# Substitutions in a minibinder directed at an ArpU-like protein

Target, an ArpU-like protein (possibly a single domain of it): MRSVAVVTLFPEVDTEKTAKKVKQFLRGDFVRAIRLSGYDLNSLSSPKLSLAPAHGATGNVIERQIIRSLEAKTIVQAVHESIFRCTATSRQILIGIYIEEKPIFQVSRLVQYQHTQFDVMHKRALNEFADRFEYWQGILCVKDPEDLHVYRGNDNE

Starting design, a 65-residue minibinder: NDEEESEDNQEALRARMESLMARLKAVARRKAASGDDDDDEDDEEIAELMKELSEVFKKMFKMLA

Structure prediction before any mutation:
């Protein structure tokens, strides 16, 4: 007889699928957010041509591009705060793999975990990131915040 | 001291980043409202604010390492 399962101030998280979704975000939407932040900077750093004249763009188009860049920058800020607040081990793993883009072997040696233990700690870091990212998206008022958690469904189907 | 100083630096960088973003948003809205008059000064201010914001982002990510 199982004693009462913990019910449910917090929904049960599928840690494997959550880690996968976080990894996809850090390699996809986050990279795009960085690019949008820098891409808008490059567009604005051509003062002689200004954004409006080259393509008939109006000031409203330029404003929308700047606002979109700021929205992307806010996402990048939320990622930064989330990583900064992780435990030291999780932070080292996330920085090494997703910010500095080091080979996994090199990060594994840095944190001194063997291959199997590193996979466990990597998954733990990704799940910790999901928790902190939910919080920081709220604090920083990210537009259309993304929940990176994947919750356990009914396991009968 | 190092931990307290690091948290103070993070808060200072966050505050500076928020100030730069608010100023950039304001300039962008002013540029949209004014049309094409004095656009070179606004373009230069936008470029400078974007450059400063990029430097703050670089510092933030250096502090992670």
């Amino acid at each position: 007889m199982r004693s009462v399962a913990v019910v449910t101030l917090f929904p049960e998280v599928d840690t494997e699928k959550t880690a996968k979704k976080v990894k996809q975000f850090l390699r996809g939407d986050f990279v795009r957010a960085i690019r949008l932040s820098g891409y808008d900077l490059n567009s604005l750093s051509s003062p002689k041509l200004s954004l409006a004249p080259a393509h008939g763009a109006t000031g409203n188009v330029i404003e929308r591009q700047i606002i979109r860049s700021l929205e992307a920058k806010t996402i990048v800020q939320a990622v930064h705060e989330s990583i900064f607040r992780c435990t030291a081990t999780s932070r080292q793993i996330l920085i090494g793999i997703y910010i500095e883009e080091k080979p996994i072997f090199q990060v594994s040696r840095l944190v001194q975990y063997q291959h199997t233990q590193f996979d466990v700690m990597h998954k733990r870091a990704l799940n910790e990131f999901a928790d902190r990212f939910e919080y920081w998206q709220g604090i920083l008022c990210v537009k259309d915040p993304e929940d990176l958690h994947v919750y356990r469904g009914n396991d009968n189907e | 001291n190092d931990e307290e100083e690091s948290e103070d630096n993070q808060e200072a960088l966050r505050a500076r980043m928020e100030s730069l973003m608010a100023r950039l948003k304001a300039v962008a809205r002013r540029k949209a409202a004014s049309g094409d008059d004095d656009d070179d000064e606004d373009d230069e201010e936008i470029a400078e604010l974007m450059k400063e914001l990029s430097e703050v982002f670089k510092k933030m990510f250096k502090m992670l390492a």

The site on the target is mostly helical. It runs from Gly59 to Arg85 and takes in Phe30, Arg91, Ile95, Ile99 and Leu140, together with loop residues between Gly38 and Ser43. The binder has two helices and begins without a reliably predicted position on the target. All structures and binding effects described here are computed rather than measured, so they may be mistaken. Each variant is made from the best design so far and compared with it.

## 1. Gln10Lys

Gln10Lys, in the binder's first helix, ranks lower than the starting design and is not kept. The substitution replaces a neutral amide with a longer, positively charged side chain. Neither design has a dependable placement on the target, so the decline cannot be traced to a contact.

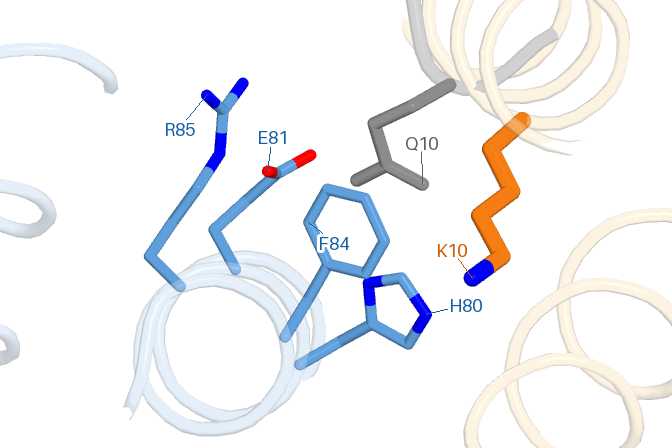
Close-up of Gln10Lys, with the old side chain in gray, the new one in orange and target residues His80, Glu81, Phe84 and Arg85 in blue. Here and below, any dashes link polar atoms that lie close in one sampled model; a bond that most other predictions lack is treated as absent in the text.

## 2. Asp43Ser

Asp43Ser, in the second helix, is predicted to be neutral, and the starting design stays in place. Serine removes one negative charge from a very acidic stretch of the binder, but the binding geometry remains uncertain.

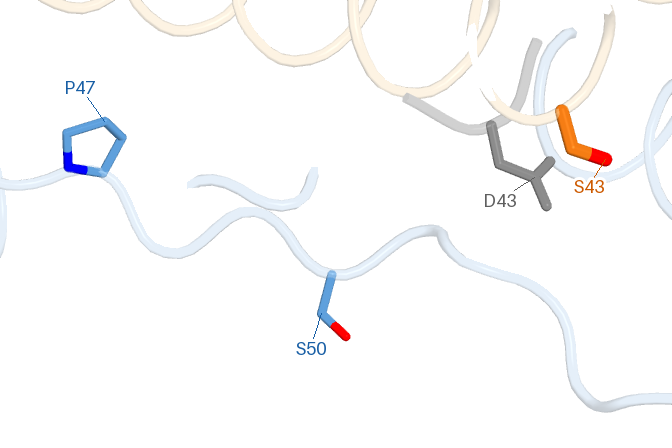
Close-up of Asp43Ser with target residues Pro47 and Ser50.

## 3. Met60Leu

With Met60Leu, in the second helix, the modelled interaction gets weaker, so the binder keeps its methionine. Leucine is also hydrophobic but is branched and less flexible. Without a trustworthy model of either complex, it is unclear whether that difference is responsible.

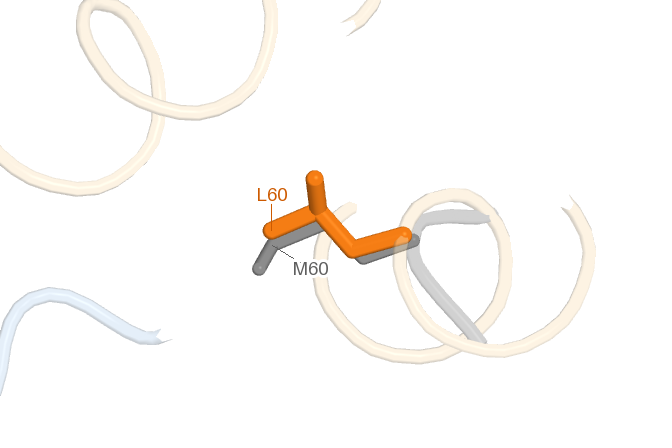
Close-up of Met60Leu, with the old binder laid onto the new pose and no target residue near enough to draw.

## 4. Ala47Ser

Ala47Ser leaves the ranking essentially unchanged and is not adopted. It adds a hydroxyl to a small side chain in the second helix. The alanine's surroundings are uncertain, and the serine finds no consistent partner on the target.

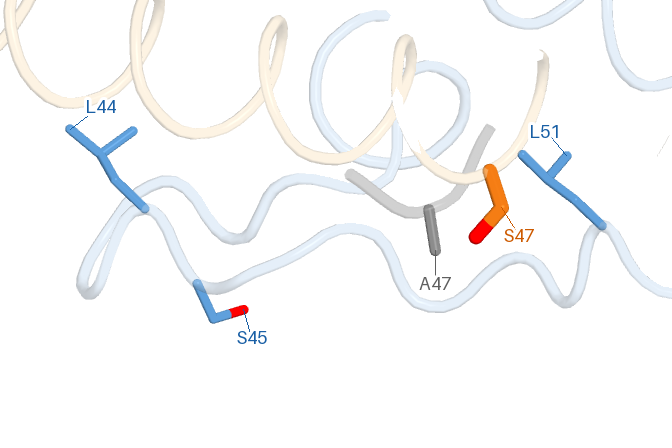
Close-up of Ala47Ser with target residues Leu44, Ser45 and Leu51.

## 5. Leu64Val

Leu64Val, near the end of the second helix, is predicted to be deleterious and is dropped. Valine is shorter than leucine and generally less suited to helices. However, the binder's position is unresolved both before and after, and contacts offer no explanation.

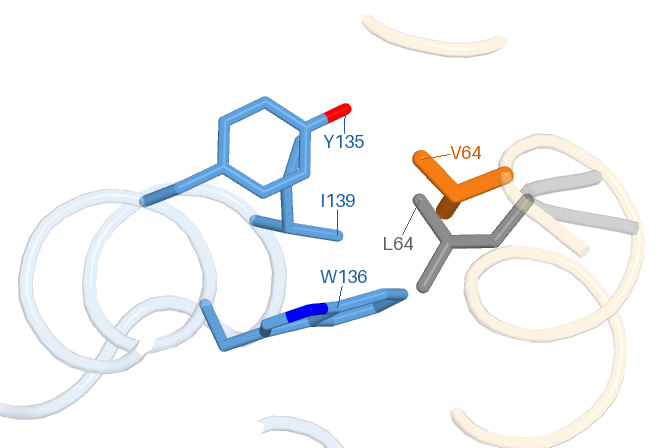
Close-up of Leu64Val, with the old binder laid onto the new pose, showing target residues Tyr135, Trp136 and Ile139.

## 6. Arg29Asn

The Arg29Asn variant ranks level with the starting design, which remains the best design so far. Exchanging a long, positive side chain in the first helix for a short, neutral one does not settle the binder on the target.

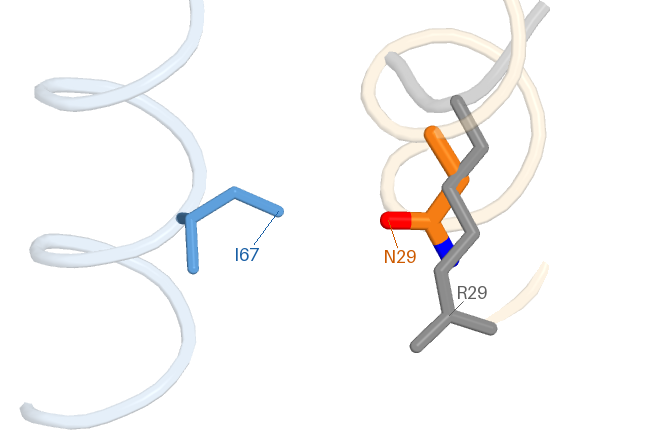
Close-up of Arg29Asn, with the old binder laid onto the new pose, showing target residue Ile67.

## 7. Met50Asn

Met50Asn, in the second helix, ranks far higher and becomes the best design so far. With methionine here, the binder has no well-defined placement. With asparagine it has one, and Asn50 forms a hydrogen bond to the target's Lys73.

An amide oxygen is a good acceptor for a lysine's charged amino group, whereas methionine offers a mostly nonpolar surface. This pairing plausibly helps fix the helix in position, although the gain may also reflect the rest of the interface that forms with it.

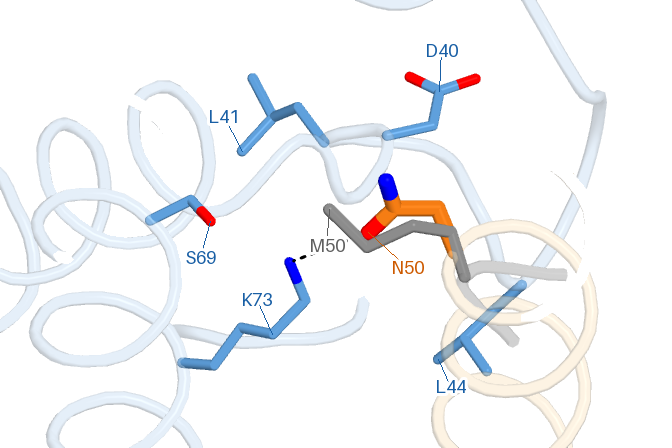
Close-up of Met50Asn with target residues Asp40, Leu41, Leu44, Ser69 and Lys73.

## 8. Leu64Thr

Leu64Thr has little effect on the modelled interaction, and leucine is retained. In the current complex, the binder's Leu64 rests against target residues His80, Ile83, Phe84 and Ile95, a largely hydrophobic patch. Threonine still touches Phe84 and Ile95 and loses Ile83. It also forms a hydrogen bond to His80 and meets Arg91 through packing and a backbone hydrogen bond.

Elsewhere, the binder's Phe61 loses contact with the target's Phe30 and Val76, and Gln10 loses its hydrogen bond to the target's Glu81. The new polar contacts appear to offset these losses.

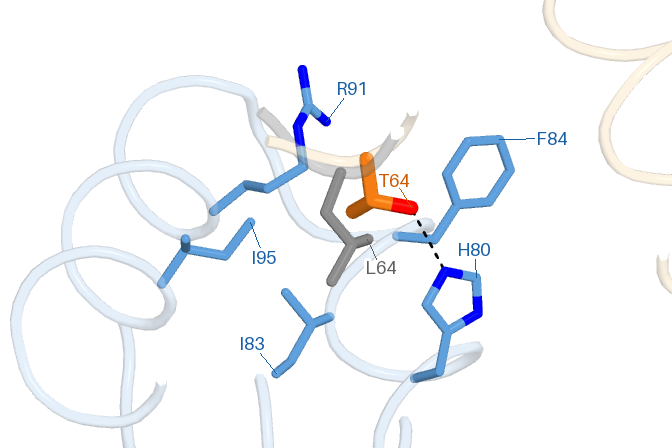
Close-up of Leu64Thr with target residues His80, Ile83, Phe84, Arg91 and Ile95.

## 9. Glu7Gln

Glu7Gln, early in the first helix, is neutral in the predictions and is not carried forward. Both side chains only graze the target's Phe84, which suggests that charge matters little at this edge of the interface. The binder's Asn50 picks up a contact with the target's Leu51, without evident benefit.

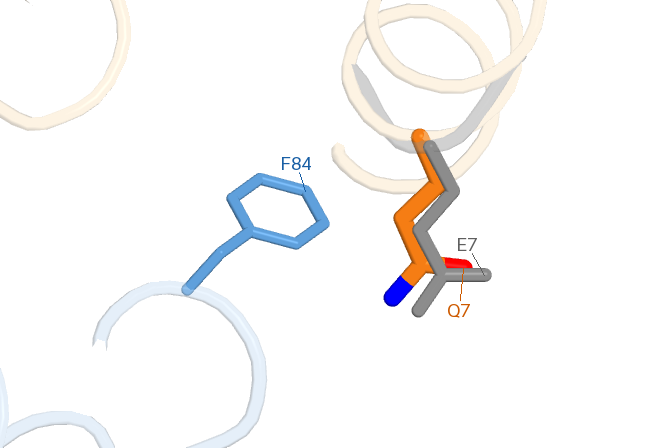
Close-up of Glu7Gln with target residue Phe84.

## 10. Leu64Glu

Leu64Glu weakens the modelled interaction and is discarded. The leucine's contacts with target residues His80, Ile83, Phe84 and Ile95 disappear, and glutamate makes no lasting contact in their place. The binder shifts on the target, and its Gln10 no longer forms a hydrogen bond to the target's Glu81.

The likely cause is the cost of taking a carboxylate out of water and placing it against nonpolar side chains. Threonine, which is uncharged and has a methyl group, is tolerated here. Hydrophobicity alone may not suffice, since valine ranks lower too, though that comparison is made in a design with no settled placement.

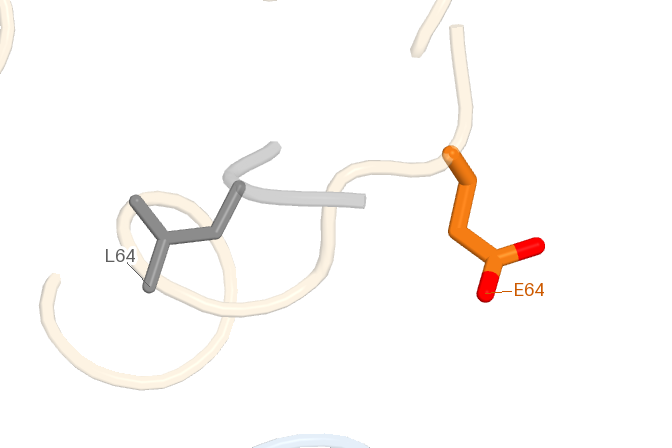
Close-up of Leu64Glu, with the old binder laid onto the new pose and no target residue within drawing distance.

## 11. Phe57Met

Phe57Met, in the second helix, is predicted to be beneficial and joins Met50Asn in the best design so far. Phenylalanine packs against the target's Tyr39 and Val76. Methionine keeps both contacts and also reaches Leu41 and Gln77, spanning the target's loop and its long helix.

A flexible, unbranched chain probably follows this surface more closely than a rigid ring does. The gain comes despite the loss of a hydrogen bond between the binder's Glu18 and the target's Gln77.

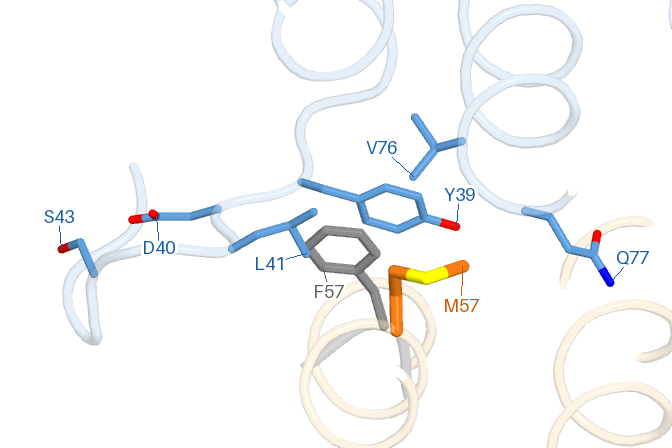
Close-up of Phe57Met with target residues Tyr39, Asp40, Leu41, Ser43, Val76 and Gln77.

## 12. Met17Leu

With Met17Leu, in the first helix, the modelled interaction gets stronger, and the substitution is carried forward. Methionine only brushes the target's Tyr39 and Gln77, whereas leucine sits firmly against Gln77. The binder's Glu18 regains its hydrogen bond to Gln77, and its Ser54 and Lys58 now pack against target loop residues Asp40 and Leu41, respectively.

Some contacts nearer the binder's N-terminus are lost: the hydrogen bond from Gln10 to the target's Glu81, the salt bridge from Glu11 to Arg85, and the packing of Arg14 against Trp136. The compact leucine may let both helices seat better in the middle of the site, which would outweigh these peripheral losses.

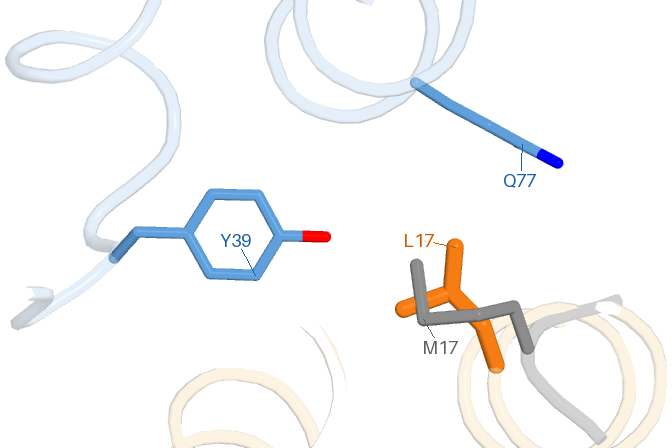
Close-up of Met17Leu with target residues Tyr39 and Gln77.

## 13. Leu53Ile

The Leu53Ile variant ranks lower, so leucine stays at this position in the second helix. Leucine lies against the target's Lys73. Isoleucine keeps that contact and adds Tyr39, but the neighbouring binder residue, Ser54, stops packing against the target's Asp40.

Isoleucine branches closer to the backbone and may disturb the fit of the helix against the loop. An added contact is therefore no guarantee of a higher rank.

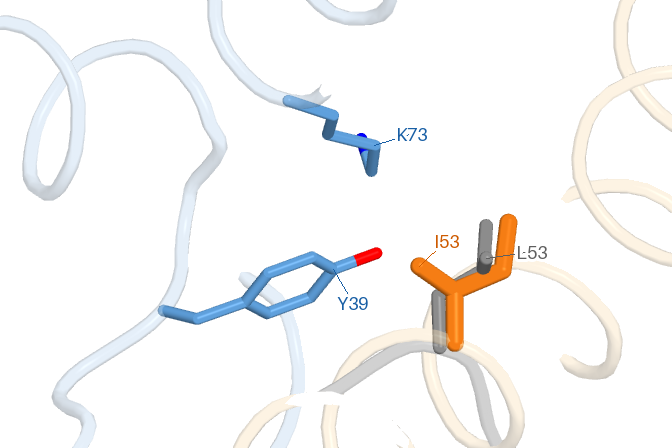
Close-up of Leu53Ile with target residues Tyr39 and Lys73.

## 14. Ser54Asn

Ser54Asn, in the second helix, makes the modelled interaction much weaker and is rejected. Serine packs against the target's Asp40 and forms a hydrogen bond to its backbone. Asparagine bonds to the backbone of Gly38 instead.

The surrounding contacts rearrange as well. The binder's Met57 gives up target residues Leu41 and Gln77 and gains Lys73, while Lys58 moves from Leu41 to Tyr39. Gln10 recovers its hydrogen bond to the target's Glu81, which does not compensate. The larger amide probably cannot fit where the hydroxyl does, and so alters how the helix meets the loop.

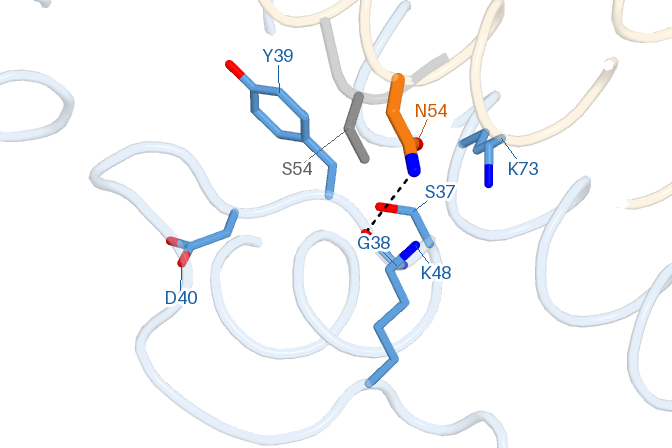
Close-up of Ser54Asn with target residues Ser37, Gly38, Tyr39, Asp40, Lys48 and Lys73.

## 15. Met63Leu

Met63Leu, late in the second helix, is predicted to make no real difference and is not kept. Neither side chain engages the target consistently, which fits the outcome. The binder's Gln10 loses a hydrogen bond to the target's His80 at no apparent cost.

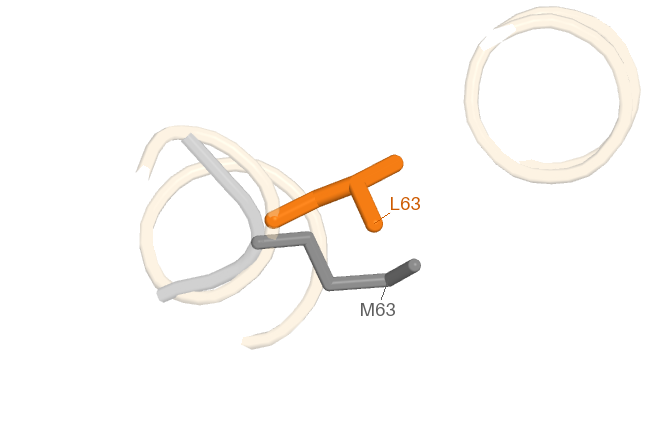
Close-up of Met63Leu, with no target residue close enough to show.

## 16. Gln10Asp

Gln10Asp, in the first helix, ranks about the same as the best design so far, which is retained. Glutamine forms a hydrogen bond to the target's His80 and lies against Phe84, while the shorter aspartate keeps only the Phe84 contact. The hydrogen bond between the binder's Glu18 and the target's Gln77 also disappears.

Neither bond seems essential. The position may still not accept every side chain, since lysine ranks lower in the starting design, for reasons the contacts do not reveal.

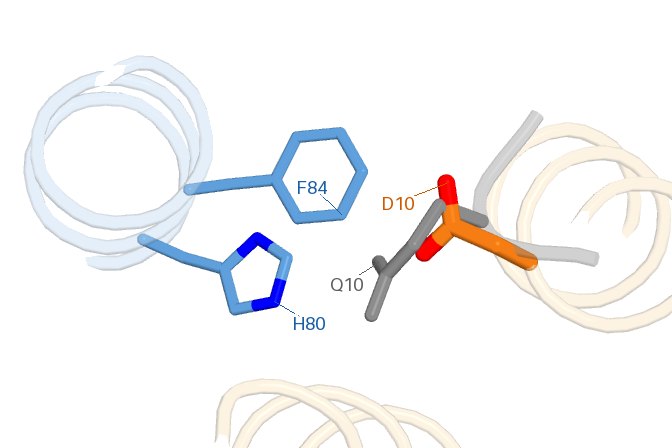
Close-up of Gln10Asp with target residues His80 and Phe84.

## The final design

The best design overall carries Met17Leu, Met50Asn and Phe57Met. It ranks far higher than the starting design, and its interface is predicted with confidence.

Final sequence: NDEEESEDNQEALRARLESLMARLKAVARRKAASGDDDDDEDDEEIAELNKELSEVMKKMFKMLA

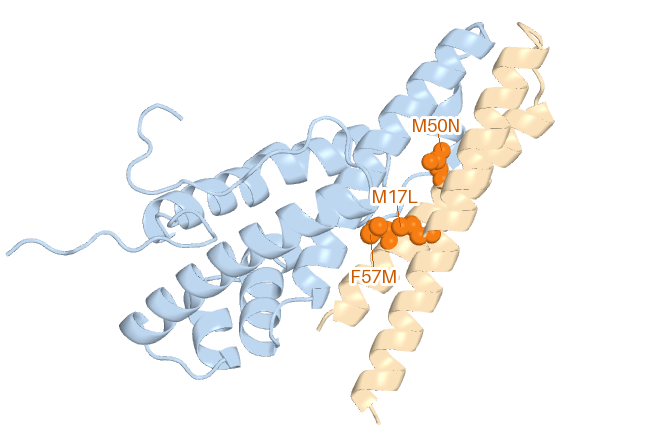
The whole final complex, with the target in pale blue, the binder in pale orange and the side chains that differ from the start as orange spheres.

## What this target wants from a binder

The predictions favor a pair of helices laid along the target's long helix, with the second also meeting the Gly38 to Ser43 loop. In the second helix, they favor a hydrogen-bond acceptor such as Asn50 facing the target's Lys73, with Leu53 beside it. A small polar Ser54 suits the target's backbone at Asp40, and a flexible, hydrophobic Met57 spans target residues Tyr39, Leu41, Val76 and Gln77.

At the end of that helix, the binder's Met60, Phe61 and Leu64 surround the target's His80. Phe61, which is not varied here, also reaches target residues Phe30, Val76 and Ile99. Leu64 covers Ile83, Phe84 and Ile95, where threonine does about as well.

In the first helix, the predictions favor a compact hydrophobic Leu17 against the target's Gln77. Binder residues Met21, Leu24, Lys25 and Ala28, also untested, extend the packing across target residues Glu63, Ile66, Ile67, Leu70 and Lys73. The polar contacts made by binder residues 10, 11 and 18 appear dispensable, and the substitutions tried at positions 7 and 63 change little.

The predictions disfavor a larger side chain such as asparagine at binder position 54 most strongly, followed by isoleucine at 53 and glutamate at 64. Lys10, Leu60 and Val64 also rank lower, but only in a binder whose position on the target is unresolved, so they are less certain guides.